# Nanobody design against Dermacentor nucleoredoxin-like protein 2, isoform X3

Target sequence: MADIFKGKSLIKKDGKSFPAEPVLRDKQLICLYFAAQWCPPCRMFTPVLANVYKDAKEDNLAIEVVFISADRNKQDMLNYMRTSHGDWYGLPFDDPLQRRTALPAAGASRGGYSR

Starting nanobody, numbered sequentially along the chain: QVQLQESGGGLVMTGGSLRLSCAVSGRTDSVGATAWFRQAPGKEREFVSGMILRLGFTYSADSVKDRFTISRDKTKNTVYLQMNSLKPEDTAVYYCAARDKHIILVNSGEFPYDYWGQGTQVTVSS

Structure prediction before any mutation:
């Protein structure tokens, strides 16, 4: 799992690309967040995770979130990131890992209530 | 290297409550996430609720999100599942699971947990 980012890039909500290794190298916790804009439970979940992420970064916790999109196209993915996500990273839309996991599984919508 | 032991299962009436406990021992400082799963007879194991320990972030399956709450007592290295408003369909063996890696999957049906307990039976009668 840790090696899944070797040689890969990550993107931010403005579409800028970053080599994954420097971004993730010093993180003690990396959260792979599986979601899509078309998923109503995900839309409720994402703001809660964004608040938790913001608080964690303000506390200097070495964490990172990488969004793994099940959106239908790149534009929907970036729109979702811009409108609802924290200031974290996404896996590029065309990465094969995005097709590996059906979303969301087991009704894990949580969101917001995973409190 | 990490051991998990569930307790607190049993028989309870519809509408009742139970609290399951999961004692975590061994290299507990290496655990990044914990979760509860359940398996009813003849069905596949399904995710119930999970927690990212460093963040205190929790999430639950839609079917239980308003009734079940995962929590943790840091001083006892124990994770709990508070189950309220129980229904017969909640009858299952409940498993505690833990992941000791720094990469955590959130909101995924494929959730690779490294350690599993032996399970505790919960039976909800009419």
């Amino acid at each position: 799992m840790a090696d899944i980012f070797k040689g890969k890039s990550l993107i931010k909500k403005d579409g800028k690309s970053f080599p994954a290794e420097p971004v993730l190298r010093d993180k003690q916790l990396i959260c792979l967040y599986f979601a899509a804009q078309w998923c109503p439970p995900c839309r409720m979940f994402t703001p809660v995770l964004a608040n938790v992420y913001k608080d964690a970064k303000e506390d200097n916790l070495a964490i990172e979130v990488v969004f793994i999109s099940a959106d239908r196209n790149k534009q929907d993915m970036l729109n979702y990131m811009r409108t609802s996500h924290g200031d974290w990273y996404g896996l590029p839309f065309d990465d094969p890992l995005q097709r590996r996991t059906a979303l969301p599984a087991a009704g894990a919508s949580r969101g917001g209530y995973s409190r | 290297q990490v051991q998990l032991q569930e307790s607190g299962g049993g028989l309870v009436m519809t509408g009742g409550s139970l609290r399951l406990s999961c004692a975590v021992s061994g290299r507990t400082d290496s655990v990044g996430a914990t979760a509860w799963f359940r398996q009813a007879p003849g069905k596949e194991r399904e995710f119930v609720s999970g927690m990212i320990l460093r963040l205190g972030f929790t999430y639950s399956a839609d079917s239980v999100k308003d009734r079940f709450t995962i929590s943790r007592d840091k001083t006892k290295n124990t994770v709990y599942l508070q189950m309220n408003s129980l229904k017969p369909e909640d009858t299952a063996v409940y498993y505690c699971a833990a992941r000791d890696k720094h990469i955590i999957l959130v909101n995924s049906g494929e959730f690779p947990y490294d350690y599993w307990g032996q399970g505790t039976q919960v039976t909800v009668s009419s």

All structures and outcomes described here are computed predictions that no experiment has verified.

## CDR3 beside target I30, Y33 and F34

What does H102K, written here as H102->K, do when paired with N107->M in the binder's CDR3?

Result: H102->K + N107->M is predicted to diminish binding. In the starting design, binder H102 rests against target I30 and pairs with its backbone, while binder N107 touches target Y33 and hydrogen-bonds to the backbone of target F34. The candidate cannot be placed reliably, and this pair alone cannot show which swap is responsible.

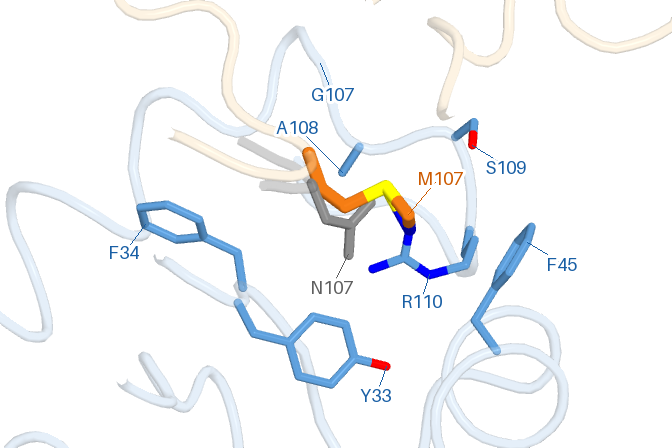
N107->M near target Y33, F34 and F45, with the old side chain in gray, the new one in orange and target residues in blue. Dashes in these pictures mark polar contacts in a single prediction; the text goes by what most predictions agree on, which may be fewer bonds.

What does N107->M do by itself?

Result: Predicted binding is far weaker. No dependable pose emerges, but methionine lacks asparagine's amide, so losing the hydrogen bond to target F34 is a plausible cause. The starting design remains the current lead.

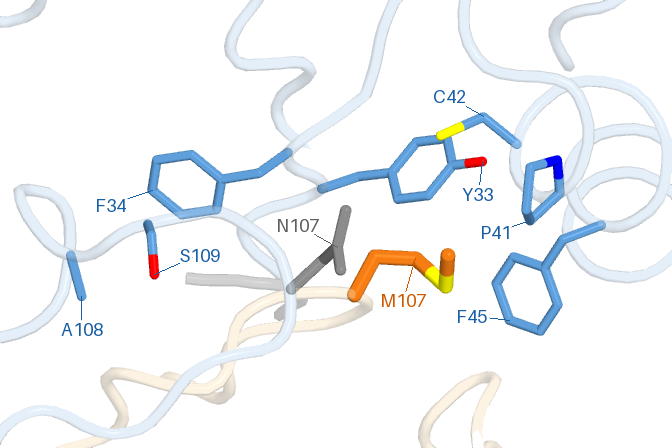
N107->M among target Y33, F34, P41 and F45.

## CDR2 on the target helix

How does F57->L fare in CDR2?

Result: The swap is predicted to be neutral. Binder F57 lies against target V48 and L49. With leucine, the pose shifts, position 57 meets target F45 instead, and binder V106 picks up target C31. One set of hydrophobic contacts seems to substitute for another, and the swap is not kept.

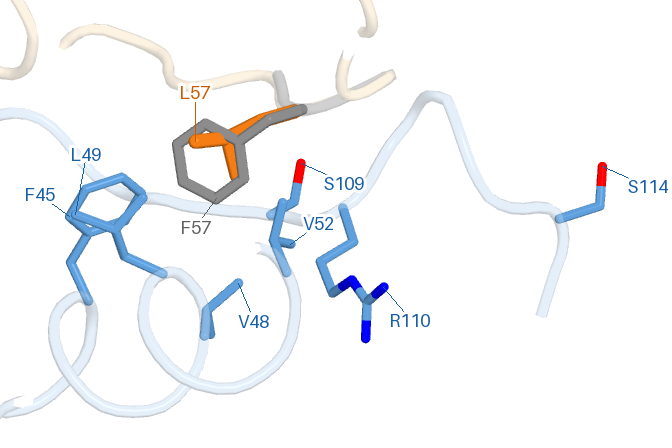
F57->L beside target F45, V48, L49 and V52.

What happens when Y59->F removes a hydroxyl group?

Result: Predicted binding is essentially unchanged, and the current lead stays. Either ring sits against target F45, although the pose moves and binder L105 loses touch with target M1. The hydroxyl appears to contribute little.

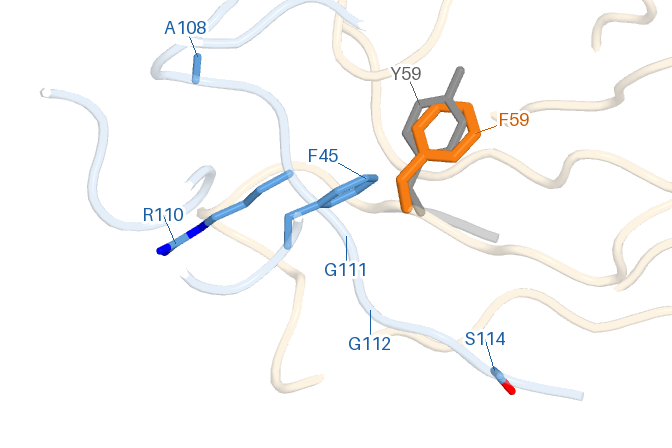
Y59->F near target F45, A108 and R110.

How does a small polar residue, F57->S, suit this surface?

Result: This candidate is inferior by the score. Its placement is uncertain, but serine probably cannot cover target V48 and L49 as phenylalanine does. Since leucine is tolerated, binder position 57 seems to need hydrophobic bulk more than an aromatic ring.

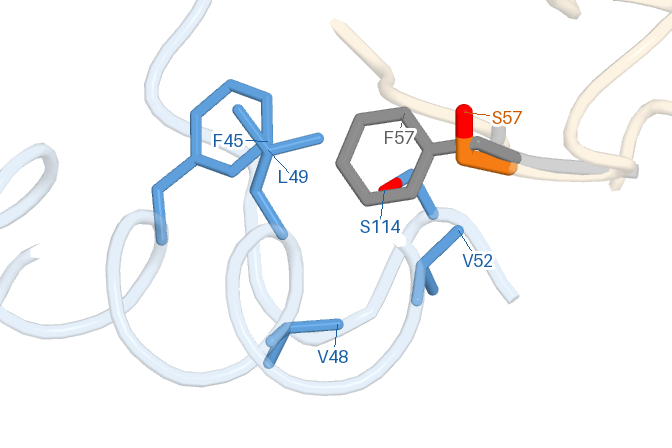
F57->S laid onto the earlier design's pose, beside target F45, V48 and L49.

## Around target F34 and F45

What follows from S108->G in CDR3?

Result: The swap is predicted to be deleterious. Binder S108 touches target F34, whereas the glycine candidate has no well-defined pose. Removing the side chain may cost that contact or make the loop too flexible.

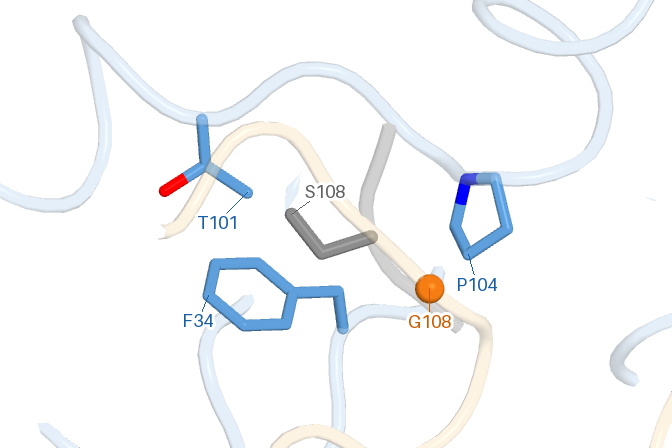
S108->G near target F34, T101 and P104.

What is the effect of a positive charge, N107->R?

Result: Predicted binding weakens, and the new contacts cannot be assigned with confidence. Arginine can donate hydrogen bonds, but it may be too long to meet the backbone of target F34 as asparagine does. Together with methionine, it suggests that binder position 107 prefers a short polar group.

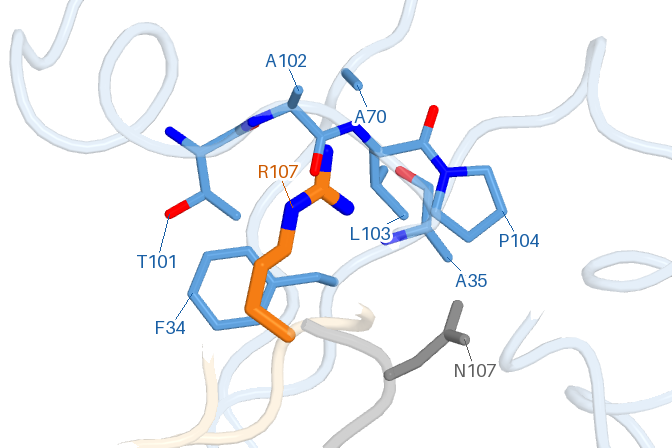
N107->R laid onto the earlier design's pose, near target F34, A35 and P104.

Back in CDR2, what does Y59->Q do?

Result: It is predicted to diminish binding. The ring that rests on target F45 is gone, and the candidate finds no reliable placement. Given that phenylalanine is neutral here, the flexible, polar glutamine probably fails to replace a flat nonpolar surface.

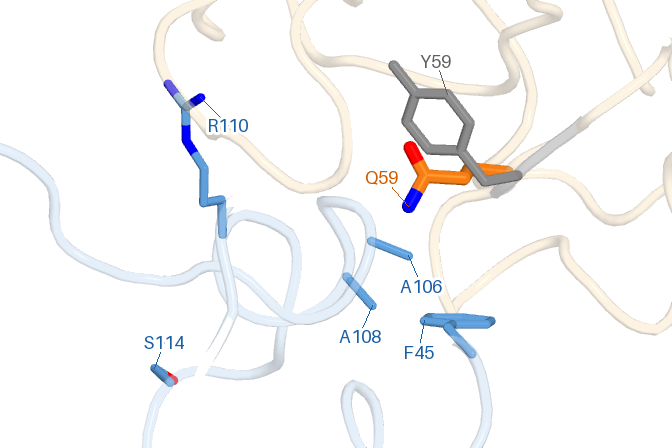
Y59->Q near target F45, A106 and A108.

## CDR3 along the target strand

How does the CDR3 pair I103->Y + P112->V fare?

Result: The candidate is far inferior by the score, with no trustworthy pose. Binder I103 nestles among target M1, A2, I30 and L32, while binder P112 has no lasting target contact. Tyrosine may crowd that site, or losing proline may alter the loop's shape; the effects cannot be separated.

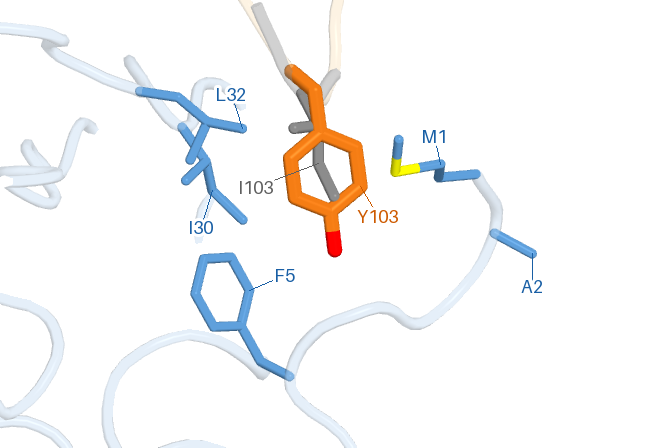
I103->Y among target M1, A2, F5, I30 and L32.

What about F57->Y + I103->L, spanning CDR2 and CDR3?

Result: Together they are predicted to be deleterious, so the starting design is still the current lead. One swap adds a hydroxyl to the ring that meets target V48 and L49, and the other moves a side-chain branch beside target I30 and L32. Either could disturb the fit, but the pose is too uncertain to tell.

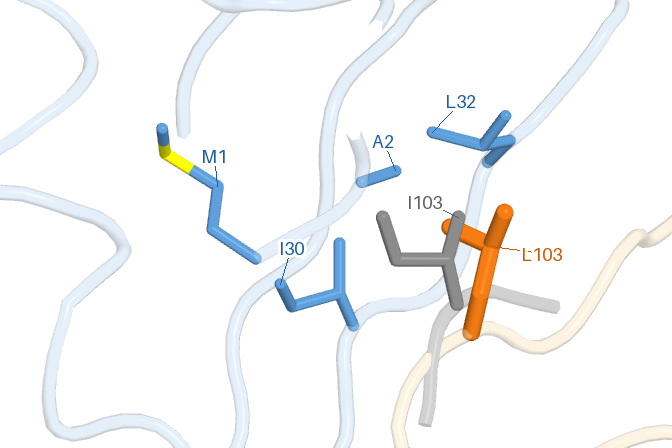
I103->L beside target M1, A2, I30 and L32.

What does H102->K do alone?

Result: It is predicted to boost binding, and this candidate becomes the current lead. Like histidine, lysine pairs its backbone with target I30. It also hydrogen-bonds to the backbone of target K27 and leans on target Q28, while the pose shifts and binder L105 leaves target M1. Lysine's reach may explain the gain. The earlier loss with H102->K + N107->M therefore points to methionine.

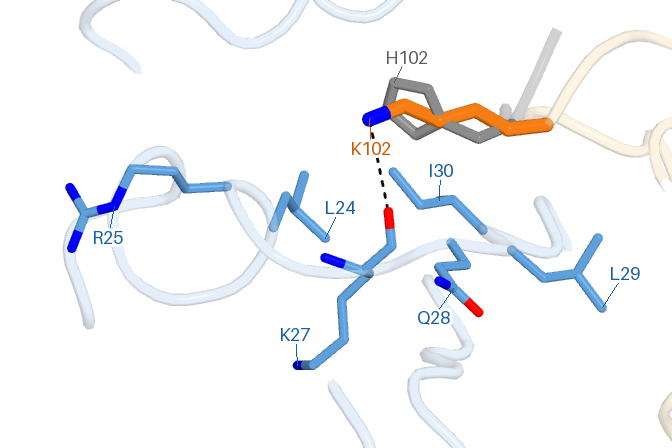
H102->K near target K27, Q28, L29 and I30.

With K102 in place, how does I104->V + L105->N fare?

Result: Predicted binding is stronger, and both swaps join the current lead. Binder V104 keeps isoleucine's contact with target L29 and its backbone hydrogen bonds with target I30 and L32, and adds target C31. Binder N105 touches target F34, as leucine does.

The pose also shifts, bringing binder R54, V106 and N107 against target L29, C31 and F34, respectively. In exchange, binder Y59 leaves target F45, and target F34 loses its contact with binder S108 and its backbone hydrogen bond with binder V106. A closer fit along the strand may outweigh these losses, but neither swap can be credited alone.

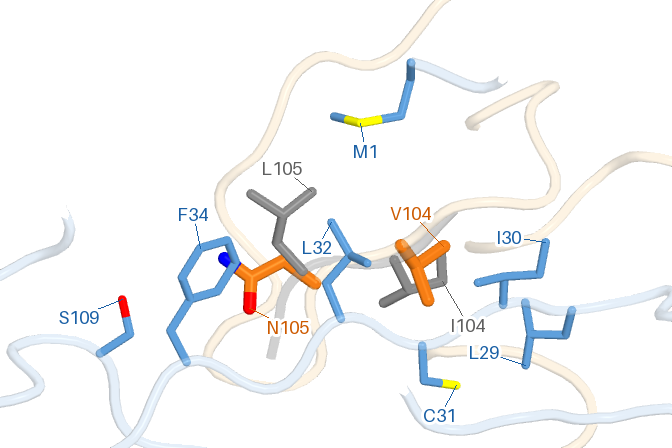
I104->V + L105->N along target L29, I30, C31, L32 and F34.

## CDR2 at target L29 and I63

What happens when R54->L removes a charge?

Result: The swap is predicted to be beneficial and is carried forward. Binder R54 hydrogen-bonds to target Q28 and lies against target Q28 and L29. Leucine gives up the hydrogen bond, keeps both neighbours and reaches target I63. An aliphatic side chain probably suits this largely nonpolar patch better.

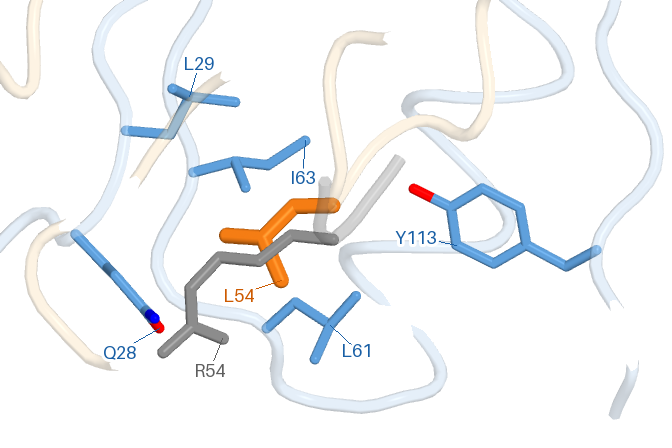
R54->L near target Q28, L29, L61 and I63.

How does an aromatic ring, L54->F, compare there?

Result: Binding is predicted to diminish, so leucine stays. Phenylalanine retains target L29 but loses target Q28 and I63. Hydrophobicity alone seems insufficient, and leucine's branched shape may fit where a flat ring does not.

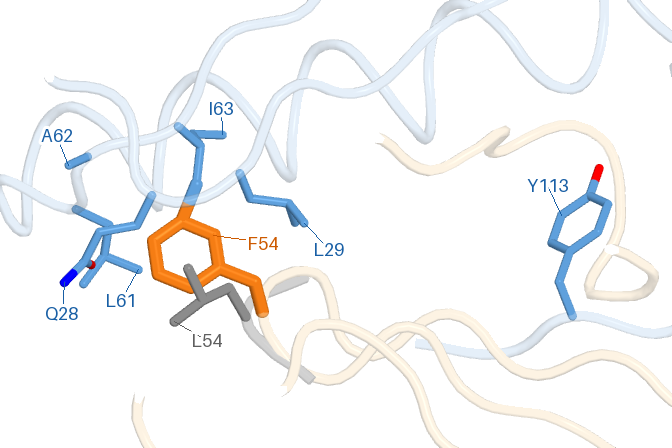
L54->F near target Q28, L29, I63 and Y113.

## CDR3 facing target F34

What do the hydrophobic swaps N105->I + N107->M do?

Result: Predicted binding is much weaker, and neither is kept. Binder I105 adds target L32 to the existing contact with target F34. Binder M107 turns to target F45 and P104, giving up asparagine's packing and hydrogen bond with target F34. Elsewhere, binder V106 gains target F45 and binder L54 loses target Q28. The earlier result for N107->M alone makes methionine the likelier cause, although the effect of N105->I is not isolated.

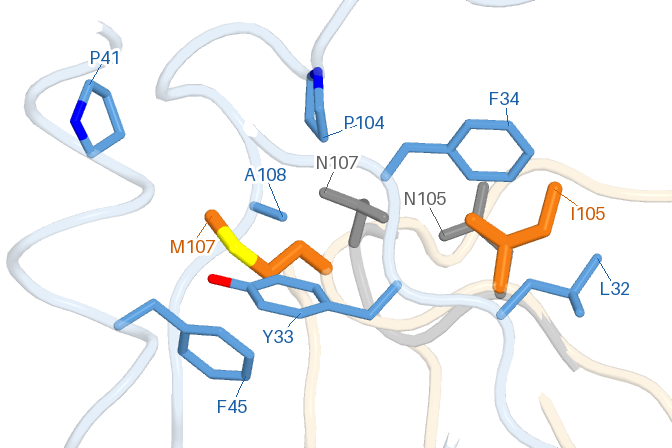
N105->I + N107->M among target L32, F34, F45 and P104.

## The whole interface

The best design carries H102->K + I104->V + L105->N + R54->L. It is far superior to the starting design by the score, and its interface is predicted with moderate confidence.

Final sequence: QVQLQESGGGLVMTGGSLRLSCAVSGRTDSVGATAWFRQAPGKEREFVSGMILLLGFTYSADSVKDRFTISRDKTKNTVYLQMNSLKPEDTAVYYCAARDKKIVNVNSGEFPYDYWGQGTQVTVSS

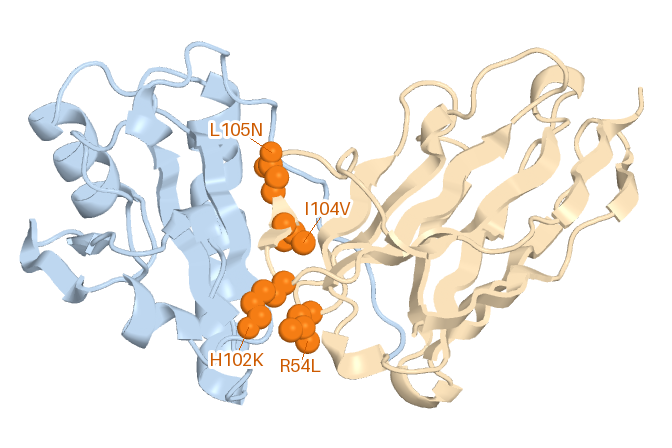
The final complex, with the target in pale blue, the binder in pale orange and side chains that differ from the start as orange spheres.

## What this target wants from a binder

The predictions favor a CDR3 whose backbone, at positions 102, 104 and 106, pairs with the target strand at I30 and L32. On the binder, they favor lysine at 102 to reach target K27, valine at 104 together with asparagine at 105, and asparagine at 107 to hydrogen-bond to target F34. Binder I103 is best retained, although it is only ever changed alongside another swap.

In CDR2, they favor leucine at 54 against target L29 and I63, and a sizeable hydrophobic side chain at 57 against the target helix from F45 to V52. An aromatic ring is preferred at binder position 59, at least in the starting pose.

The predictions argue against methionine or arginine at binder position 107, glycine at 108, serine at 57, glutamine at 59 and phenylalanine at 54.